The target is an AlpA family phage regulatory protein from Comamonadaceae.

Target sequence: MDAPNRSQATPQRALFTYAEVAHICGFSRSQLFALVRRKKFPAPAVRLGTRFTRWSSVDVDAWLADPQGWIDRNAPTTQGAA

Starting antibody Fv, numbered sequentially along each chain: VH: QVQLQQSRAELARPGASVKMSCKASGYTFTGNNIQWVKQRPGQALEWIGYIQLFLGNSKNNQKFKDKATLTADKSSSTAYMQLSSLTSDDSAVYYCARVGTLSEYWGQGTTLTVSS VL: DIVLTQSPAILSVTPGDSVSLSCRASQSEELLLHWYQQRSHESPRLLITYANILASGIPSRFSGNGSGTDFTLNINSVETEDFGMYFCQQYYKQRRTFGGGTKLEIK

Backbone model:
């Protein structure tokens, strides 16, 4: 009957469309997809075919907190660039 | 634990300019989409514009194109709004807000009073 | 420009009542609609993002629905802390517009 773990934080909503992400981040649609393509923004967490694409709120918020830090942690290895 | 601390209340004369600040703390500022909003006493909220620093995007409401100038300083994690050519219609509370996905962080507001 | 029309302007209720607040957009383009609460002398507080997604830390008695031009904020069993102003806000091509607000007051 009662919920014994009420002190635990639970994520509210996890998934956003490209339009929602573009608005949250202040991007155009083309900027969003270009950043994803260049691995400078999180890839969608869910991709079902060509029509259903969703971003995780956790991933988007992590990028918003520190974009350059996110890019550095998620960049291809520097040895490959040599 | 992002906090937005806005600058103190301002008293200004008609025709003057003021520059308000919105300081982020706790984390870096560089990816933030910072919104600015005006609210006159007893009235609705009115969007002024935004500034997003990672790509350098910004946009103002056309109504405020010649009134408000939005800037930011990454090194101090501070966004600024300058209001020019002040009139009594500019007397209001001005809010800044940091946009996230499931939450937004709002500053406490800066009250501007324009009186002759 | 998109105009948001909120109704009613004032809604007087008793704690425990369930209520619905209306927001109507002048255009039916894909709108990204948010709901905000503002208590007297406070900053706005995000309640609902993208029409129906509950913001972090907001009680589940709040919900949103709607699409196209017609959107609704629902409050199940109004509590005393819920009295204040409610604004809808939309995004369109990175522009924001707020509605005129609905005042929720005790009566």

Every structure and binding outcome here is computed, and none has been measured.

The first mutant changes VH arginine 98 to phenylalanine, VH valine 99 to tryptophan and VL glutamine 94 to phenylalanine. Arg98 grazes the target's Leu64 and Ala65, Val99 rests on Ile24, and Gln94 brushes Ser28. With these changes, interaction with the target is predicted to be disfavoured. Phe98 packs against Leu64 and Phe94 against His23, but Trp99 only skims Ile24 and Leu64. The rings may be too bulky, though no single change can be blamed.

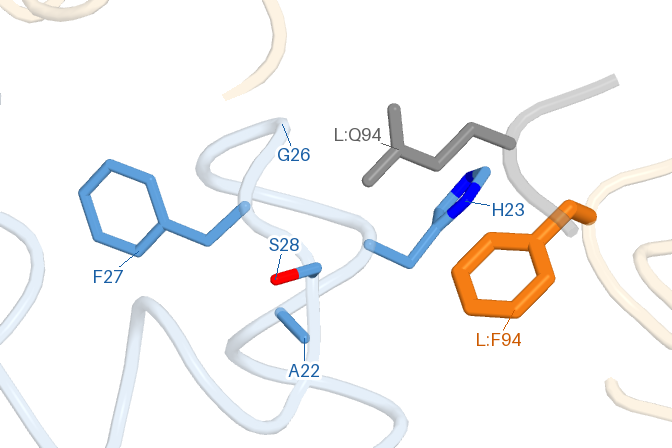
VL glutamine 94 to phenylalanine near target His23 and Ser28, with the old side chain gray, the new orange and target residues blue. Here and below, any dashes link polar atoms that lie close in one sampled model; the text goes by what most predictions agree on, which may be fewer bonds.

The starting design remains the template for VH glycine 31 to arginine, VH leucine 55 to threonine and VL glutamate 30 to arginine. Gly31 grazes target Trp63, Leu64 and Pro67, Leu55 lies against Phe27 and Gln31, and Glu30 has no steady partner. Against the template, this mutant is predicted to bind far more weakly. Arg31 reaches Leu64, but Thr55 and Arg30 make no lasting contact, and VH Asn33 and Asn57 lose hydrogen bonds to the target backbone. Threonine is probably too short and polar to replace leucine.

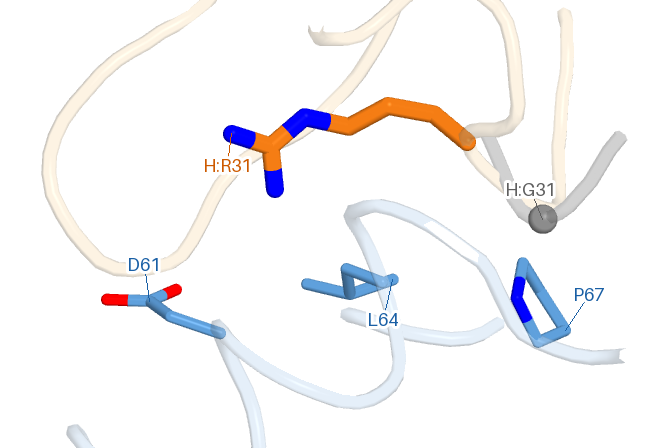
VH glycine 31 to arginine, with target Asp61, Leu64 and Pro67.

Next come VL leucine 54 to isoleucine and VL arginine 96 to glutamate. Leu54 brushes target Gln12, and Arg96 hydrogen-bonds to His23. Computationally, the mutant binds comparably to the template. Ile54 loses contact and Glu96 merely grazes His23, suggesting that the arginine's bond contributes little.

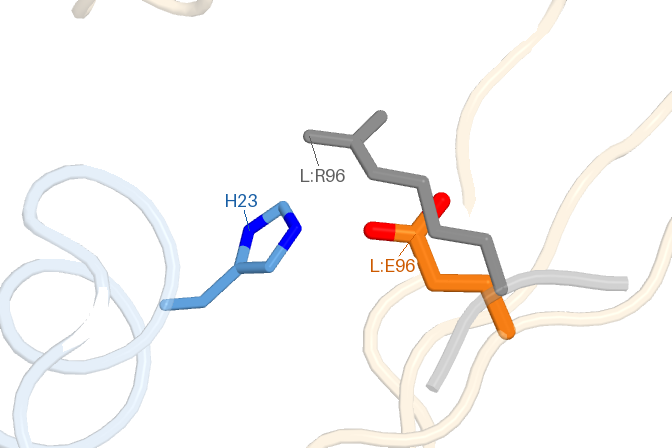
VL arginine 96 to glutamate beside target His23.

Another mutant changes VL leucine 32 to tyrosine and VL arginine 96 to proline. Leu32 packs against target Glu20 and His23, the arginine's partner. Relative to the template, this is an equivalent binder in the model. Tyr32 keeps only Glu20 and Pro96 has no steady contact, so these His23 contacts appear dispensable.

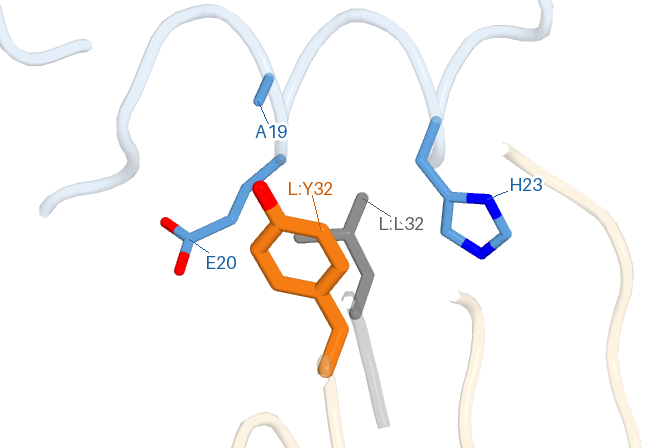
VL leucine 32 to tyrosine, with target Ala19, Glu20 and His23.

VH glycine 31 to glutamate is paired with VL tyrosine 91 to alanine. The glycine lies lightly against target Trp63, Leu64 and Pro67, and the tyrosine against His23. Put simply, the mutant is expected to stick just as before. Glu31 finds no partner, while Ala91 still packs on His23, which apparently needs no ring there.

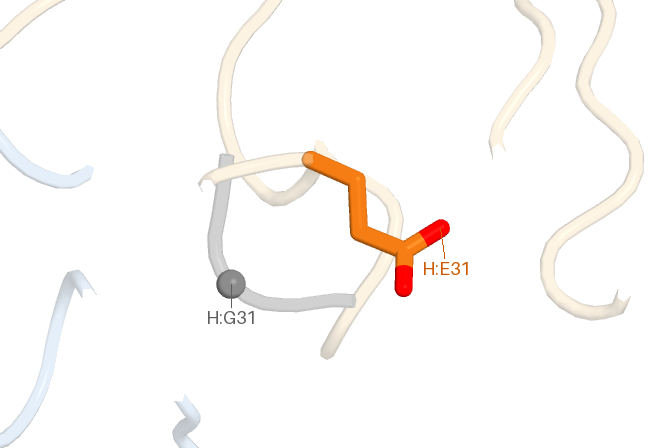
VH glycine 31 to glutamate, with the old binder laid onto the new pose and no target residue close enough to draw.

VH phenylalanine 54 to asparagine comes with VL glutamine 94 to tryptophan and VL arginine 96 to leucine. Phe54 sits on target Trp63, Pro67 and Ile71, Gln94 brushes Ser28, and Arg96 bonds to His23. Predicted interaction is strongly disfavoured. The model cannot place the antibody reliably, so new contacts are unknown. Removing a ring from a hydrophobic patch is a plausible cause, although Trp94 could also interfere.

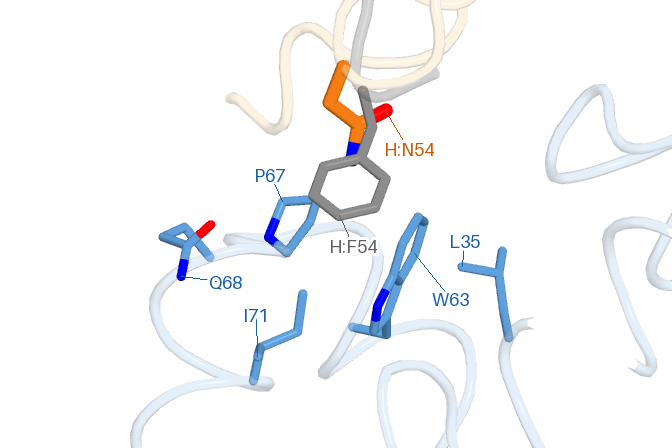
VH phenylalanine 54 to asparagine, with target Trp63, Pro67 and Ile71.

The next changes are VH threonine 28 to lysine and VH leucine 55 to asparagine. Thr28 hydrogen-bonds to the backbone of target Ala65, while Leu55 covers Phe27 and Gln31. Compared with the template, the mutant has weaker predicted binding. Lys28 only skims Ala65 and Asp66, Asn55 loses contact, and nearby VH Asn57 gives up its bonds to Gly26 and Gln31. Again, a polar residue at 55 seems a poor match for Phe27.

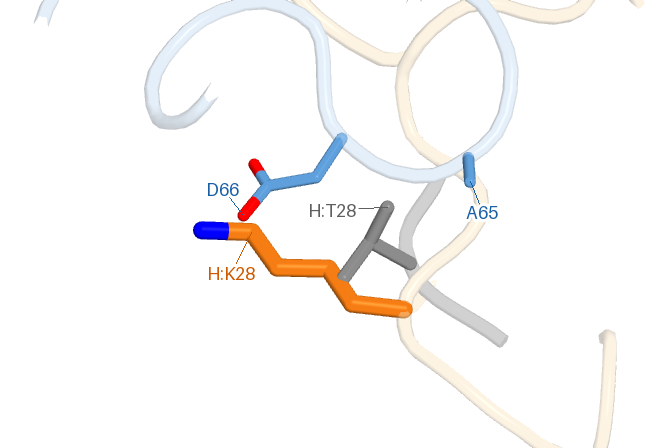
VH threonine 28 to lysine beside target Ala65 and Asp66.

VH glycine 31 to serine and VH phenylalanine 54 to tyrosine alter two residues that meet target Trp63 and Pro67. Computed binding is comparable to the template's. Ser31 packs on both and hydrogen-bonds to the Leu64 backbone, while Tyr54 keeps both and trades Ile71 for Phe27 and Leu35. Retaining the ring probably preserves the hydrophobic fit.

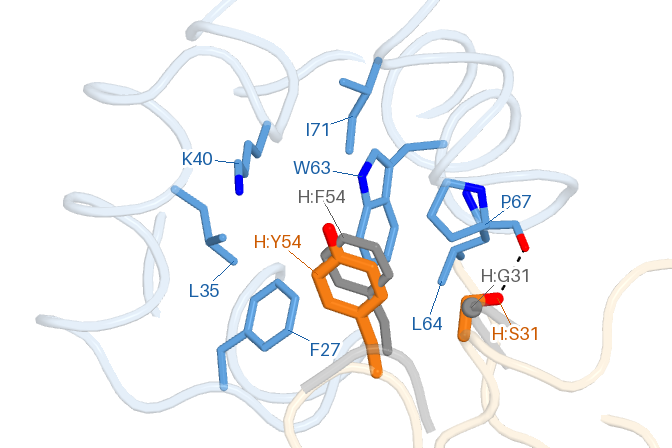
VH phenylalanine 54 to tyrosine and glycine 31 to serine, with target Phe27, Leu35, Trp63, Leu64 and Pro67.

VH leucine 102 to phenylalanine is combined with VL glutamine 94 to asparagine. Leu102 packs against target Gln12 and Phe16, and Gln94 grazes Ser28. The pair makes a better predicted binder, which becomes the template. Phe102 adds Arg13 to the leucine's partners, and Asn94 hydrogen-bonds to the Phe27 backbone. A broader packing surface, a better-placed amide or both may outweigh some contacts lost by VH Thr101.

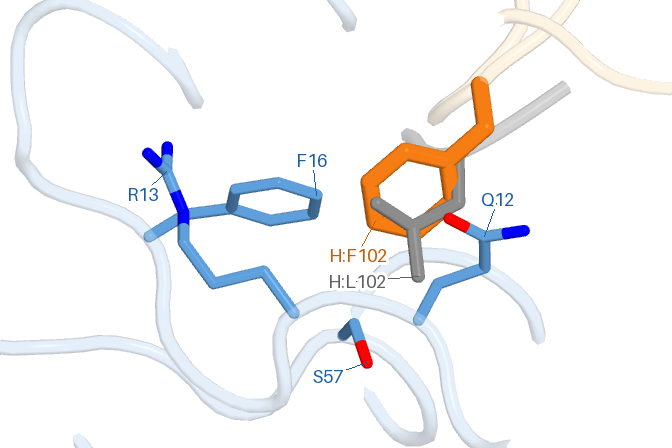
VH leucine 102 to phenylalanine, with target Gln12, Arg13, Phe16 and Ser57.

On this template, VH threonine 28 to serine accompanies VL isoleucine 53 to threonine. Thr28 now only brushes target Ala65, and Ile53 brushes Gln12 and Arg13. The mutant should stick about as tightly, by prediction. Ser28 grazes Leu64 and Ala65, and Thr53 grazes Arg13, so little seems at stake in these light contacts.

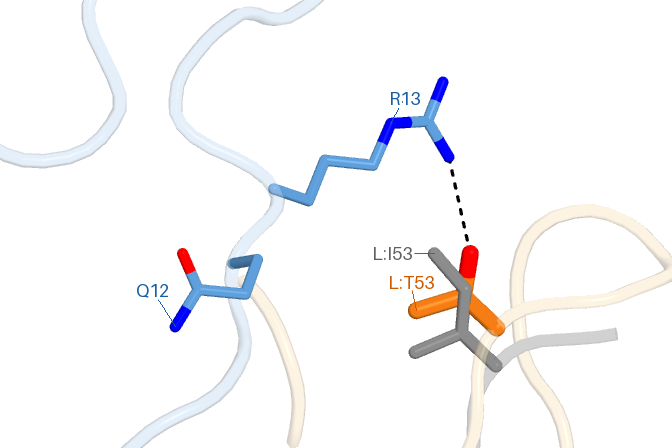
VL isoleucine 53 to threonine near target Gln12 and Arg13.

A further mutant changes VH tyrosine 50 to valine, VH glutamine 52 to isoleucine and VL tyrosine 50 to asparagine. VH Tyr50 rests on target Gly26, Gln52 packs on Gly26 and Phe27 and bonds to the Cys25 backbone, and VL Tyr50 covers Phe16 and Glu20. Modelled interaction is disfavoured. Val50 loses contact, Ile52 keeps only Gly26, and Asn50 bonds to Glu20 but leaves Phe16. Lost aromatic packing and isoleucine's inability to hydrogen-bond through its side chain may both matter.

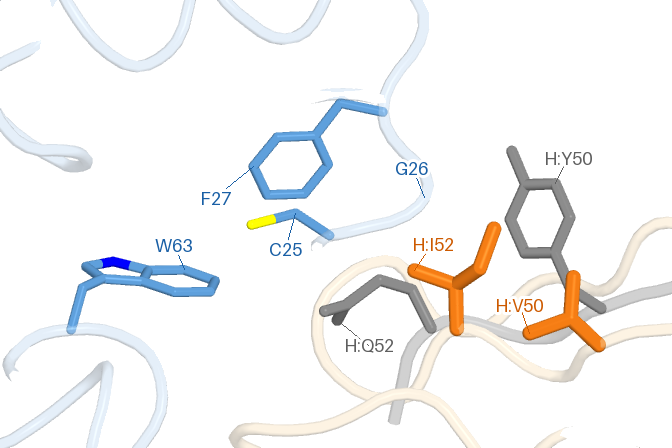
VH glutamine 52 to isoleucine and tyrosine 50 to valine, with target Cys25, Gly26 and Phe27.

VH phenylalanine 54 to asparagine is now paired with VH phenylalanine 102 to lysine. Phe54 covers target Trp63, Pro67, Gln68 and Ile71, while Phe102 covers Gln12, Arg13 and Phe16. Against the template, predicted binding is far weaker. The pose shifts, Asn54 has no steady partner, and Lys102 just reaches Asp61. Polar side chains likely cannot stand in for these hydrophobic anchors.

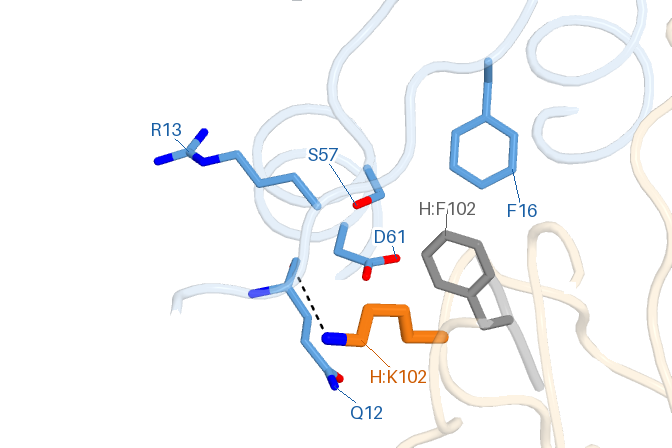
VH phenylalanine 102 to lysine, with target Gln12, Arg13, Phe16 and Asp61.

Next are VL serine 56 to proline and VL tyrosine 91 to methionine. Ser56 has no lasting contact, and Tyr91 lies against target His23. Computationally, the mutant binds much like the template. Pro56 is likewise unengaged and Met91 keeps His23, again suggesting a permissive position.

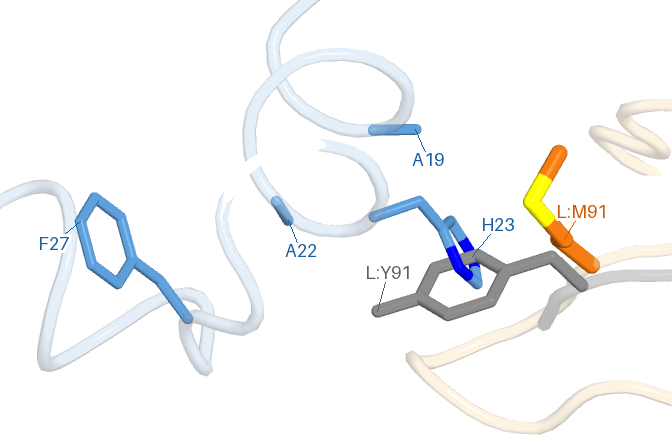
VL tyrosine 91 to methionine near target Ala22 and His23.

VH threonine 28 to serine, VH threonine 101 to valine and VL tyrosine 91 to leucine are tried together. Thr28 grazes target Ala65 and Tyr91 meets His23, while Thr101 packs among Phe16, Ile24, Val60 and Asp61, hydrogen-bonding to the last. The result is a poorer predicted binder than the template. Ser28 and Leu91 keep their partners, but Val101 loses Ile24 and the Asp61 bond. Valine resembles threonine in shape, so the missing hydroxyl is the leading suspect.

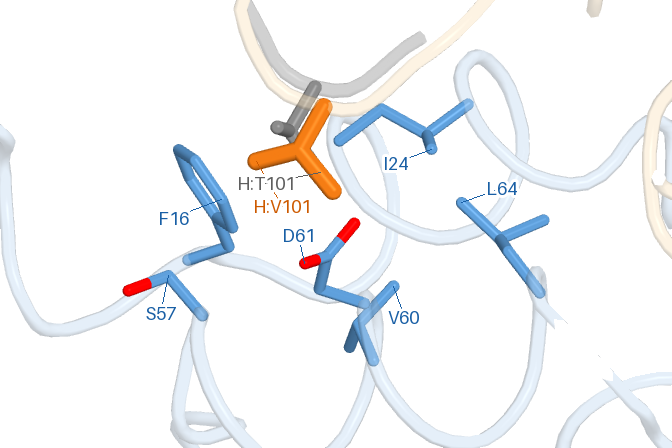
VH threonine 101 to valine, with target Phe16, Ile24, Val60 and Asp61.

In VH, glycine 31 to tyrosine joins glutamine 52 to aspartate and phenylalanine 54 to serine. Gly31 shares a backbone hydrogen bond with target Leu64, Gln52 bonds to the Cys25 backbone, and Phe54 covers the Trp63 patch. The mutant is expected to stick far less tightly. No reliable pose emerges, and the blame cannot be divided, but losing the ring at 54 again accompanies a large setback.

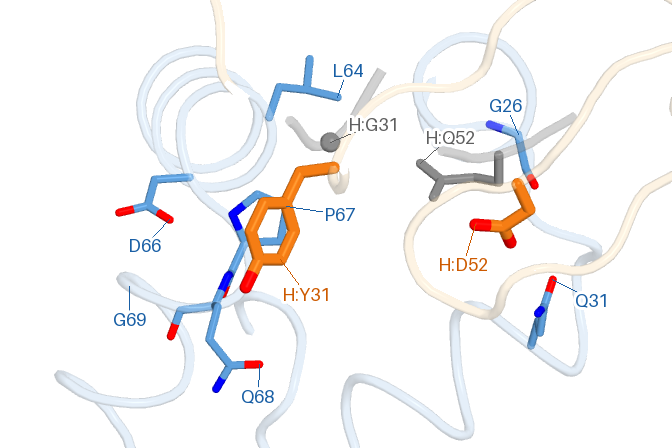
VH glycine 31 to tyrosine and glutamine 52 to aspartate, laid onto the earlier pose, with target Gly26, Leu64 and Pro67.

VH asparagine 32 to glycine comes with VH valine 99 to proline and VL tyrosine 91 to serine. Asn32 brushes target Leu64, Val99 rests on Ile24, and Tyr91 on His23. Interaction is predicted to be favoured, and this mutant becomes the template. Gly32 and Pro99 touch the target only lightly, but Ser91 adds a hydrogen bond to His23. VH Thr28 bonds to the Ala65 backbone and packs on Asp66, while VH Asn33 loses some contacts. The serine hydroxyl may help, as may reseated loops.

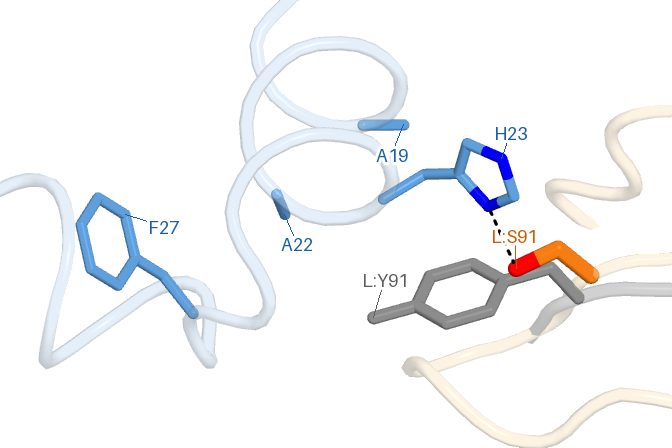
VL tyrosine 91 to serine near target Ala22 and His23.

VH threonine 28 to serine and VL isoleucine 53 to threonine return in this setting, where Thr28 holds target Ala65 and Asp66, and Ile53 grazes Arg13. Mutant and template are predicted to bind about the same. Ser28 loses the side-chain bond to Ala65 but keeps the backbone bond and Asp66 packing, which may suffice. Thr53 settles against Arg13.

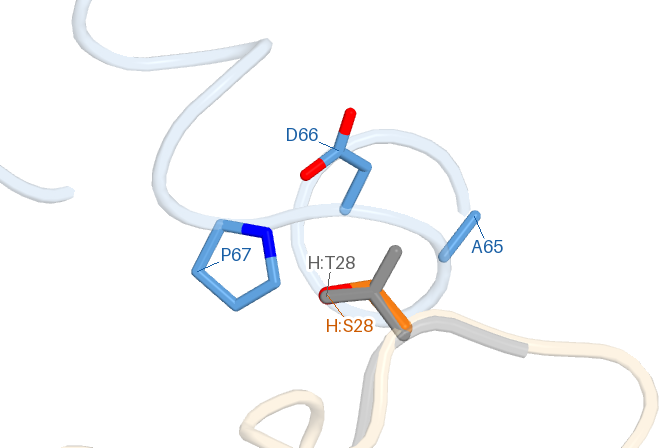
VH threonine 28 to serine, with target Ala65, Asp66 and Pro67.

VH threonine 28 to serine is also paired with VH asparagine 33 to serine. Thr28 engages target Ala65 and Asp66, and Asn33 bonds to the backbone of Ile24 and Cys25. Computed binding is comparable to the template's. Ser28 behaves as before, while Ser33 only skims Cys25 and Gly26. The contacts do not explain why losing the asparagine's bonds costs so little.

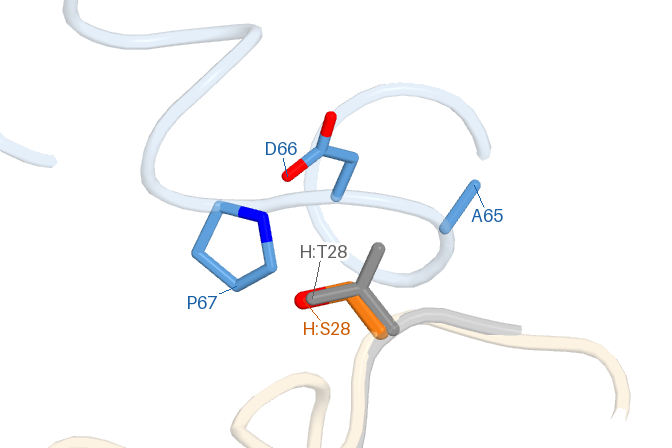
VH threonine 28 to serine beside target Ala65 and Asp66.

The best design carries VH Gly32, Pro99 and Phe102 with VL Ser91 and Asn94. It is predicted to bind far better than the starting design, with a confidently modelled interface.

Its sequence: VH: QVQLQQSRAELARPGASVKMSCKASGYTFTGGNIQWVKQRPGQALEWIGYIQLFLGNSKNNQKFKDKATLTADKSSSTAYMQLSSLTSDDSAVYYCARPGTFSEYWGQGTTLTVSS VL: DIVLTQSPAILSVTPGDSVSLSCRASQSEELLLHWYQQRSHESPRLLITYANILASGIPSRFSGNGSGTDFTLNINSVETEDFGMYFCQQSYKNRRTFGGGTKLEIK

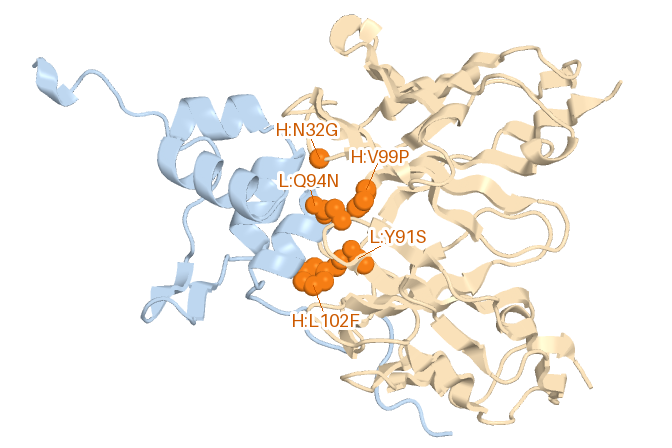
The final complex, with the target pale blue, the binder pale orange and side chains that differ from the start as orange spheres.

The predictions favour hydrophobic anchors supported by well-placed hydrogen bonds, although combined changes leave each position's share uncertain. The target's Trp63 and Pro67 patch wants an aromatic ring at VH 54, and Phe27 suits leucine at VH 55. Phe16 is served by phenylalanine at VH 102 and tyrosine at VL 50. Threonine at VH 101 both packs and bonds to Asp61, while VH Tyr50 and Gln52 fit the stretch from Cys25 to Phe27. Small polar residues suit VL 91, beside His23, and VL 94, beside the Phe27 backbone. VH 28 accepts threonine or serine, and VL 53 and 96 tolerate substitution.

The predictions argue against small polar residues at VH 54 or 55, lysine at VH 102, removing the hydroxyl at VH 101, and crowding VH 98 and 99 with large rings.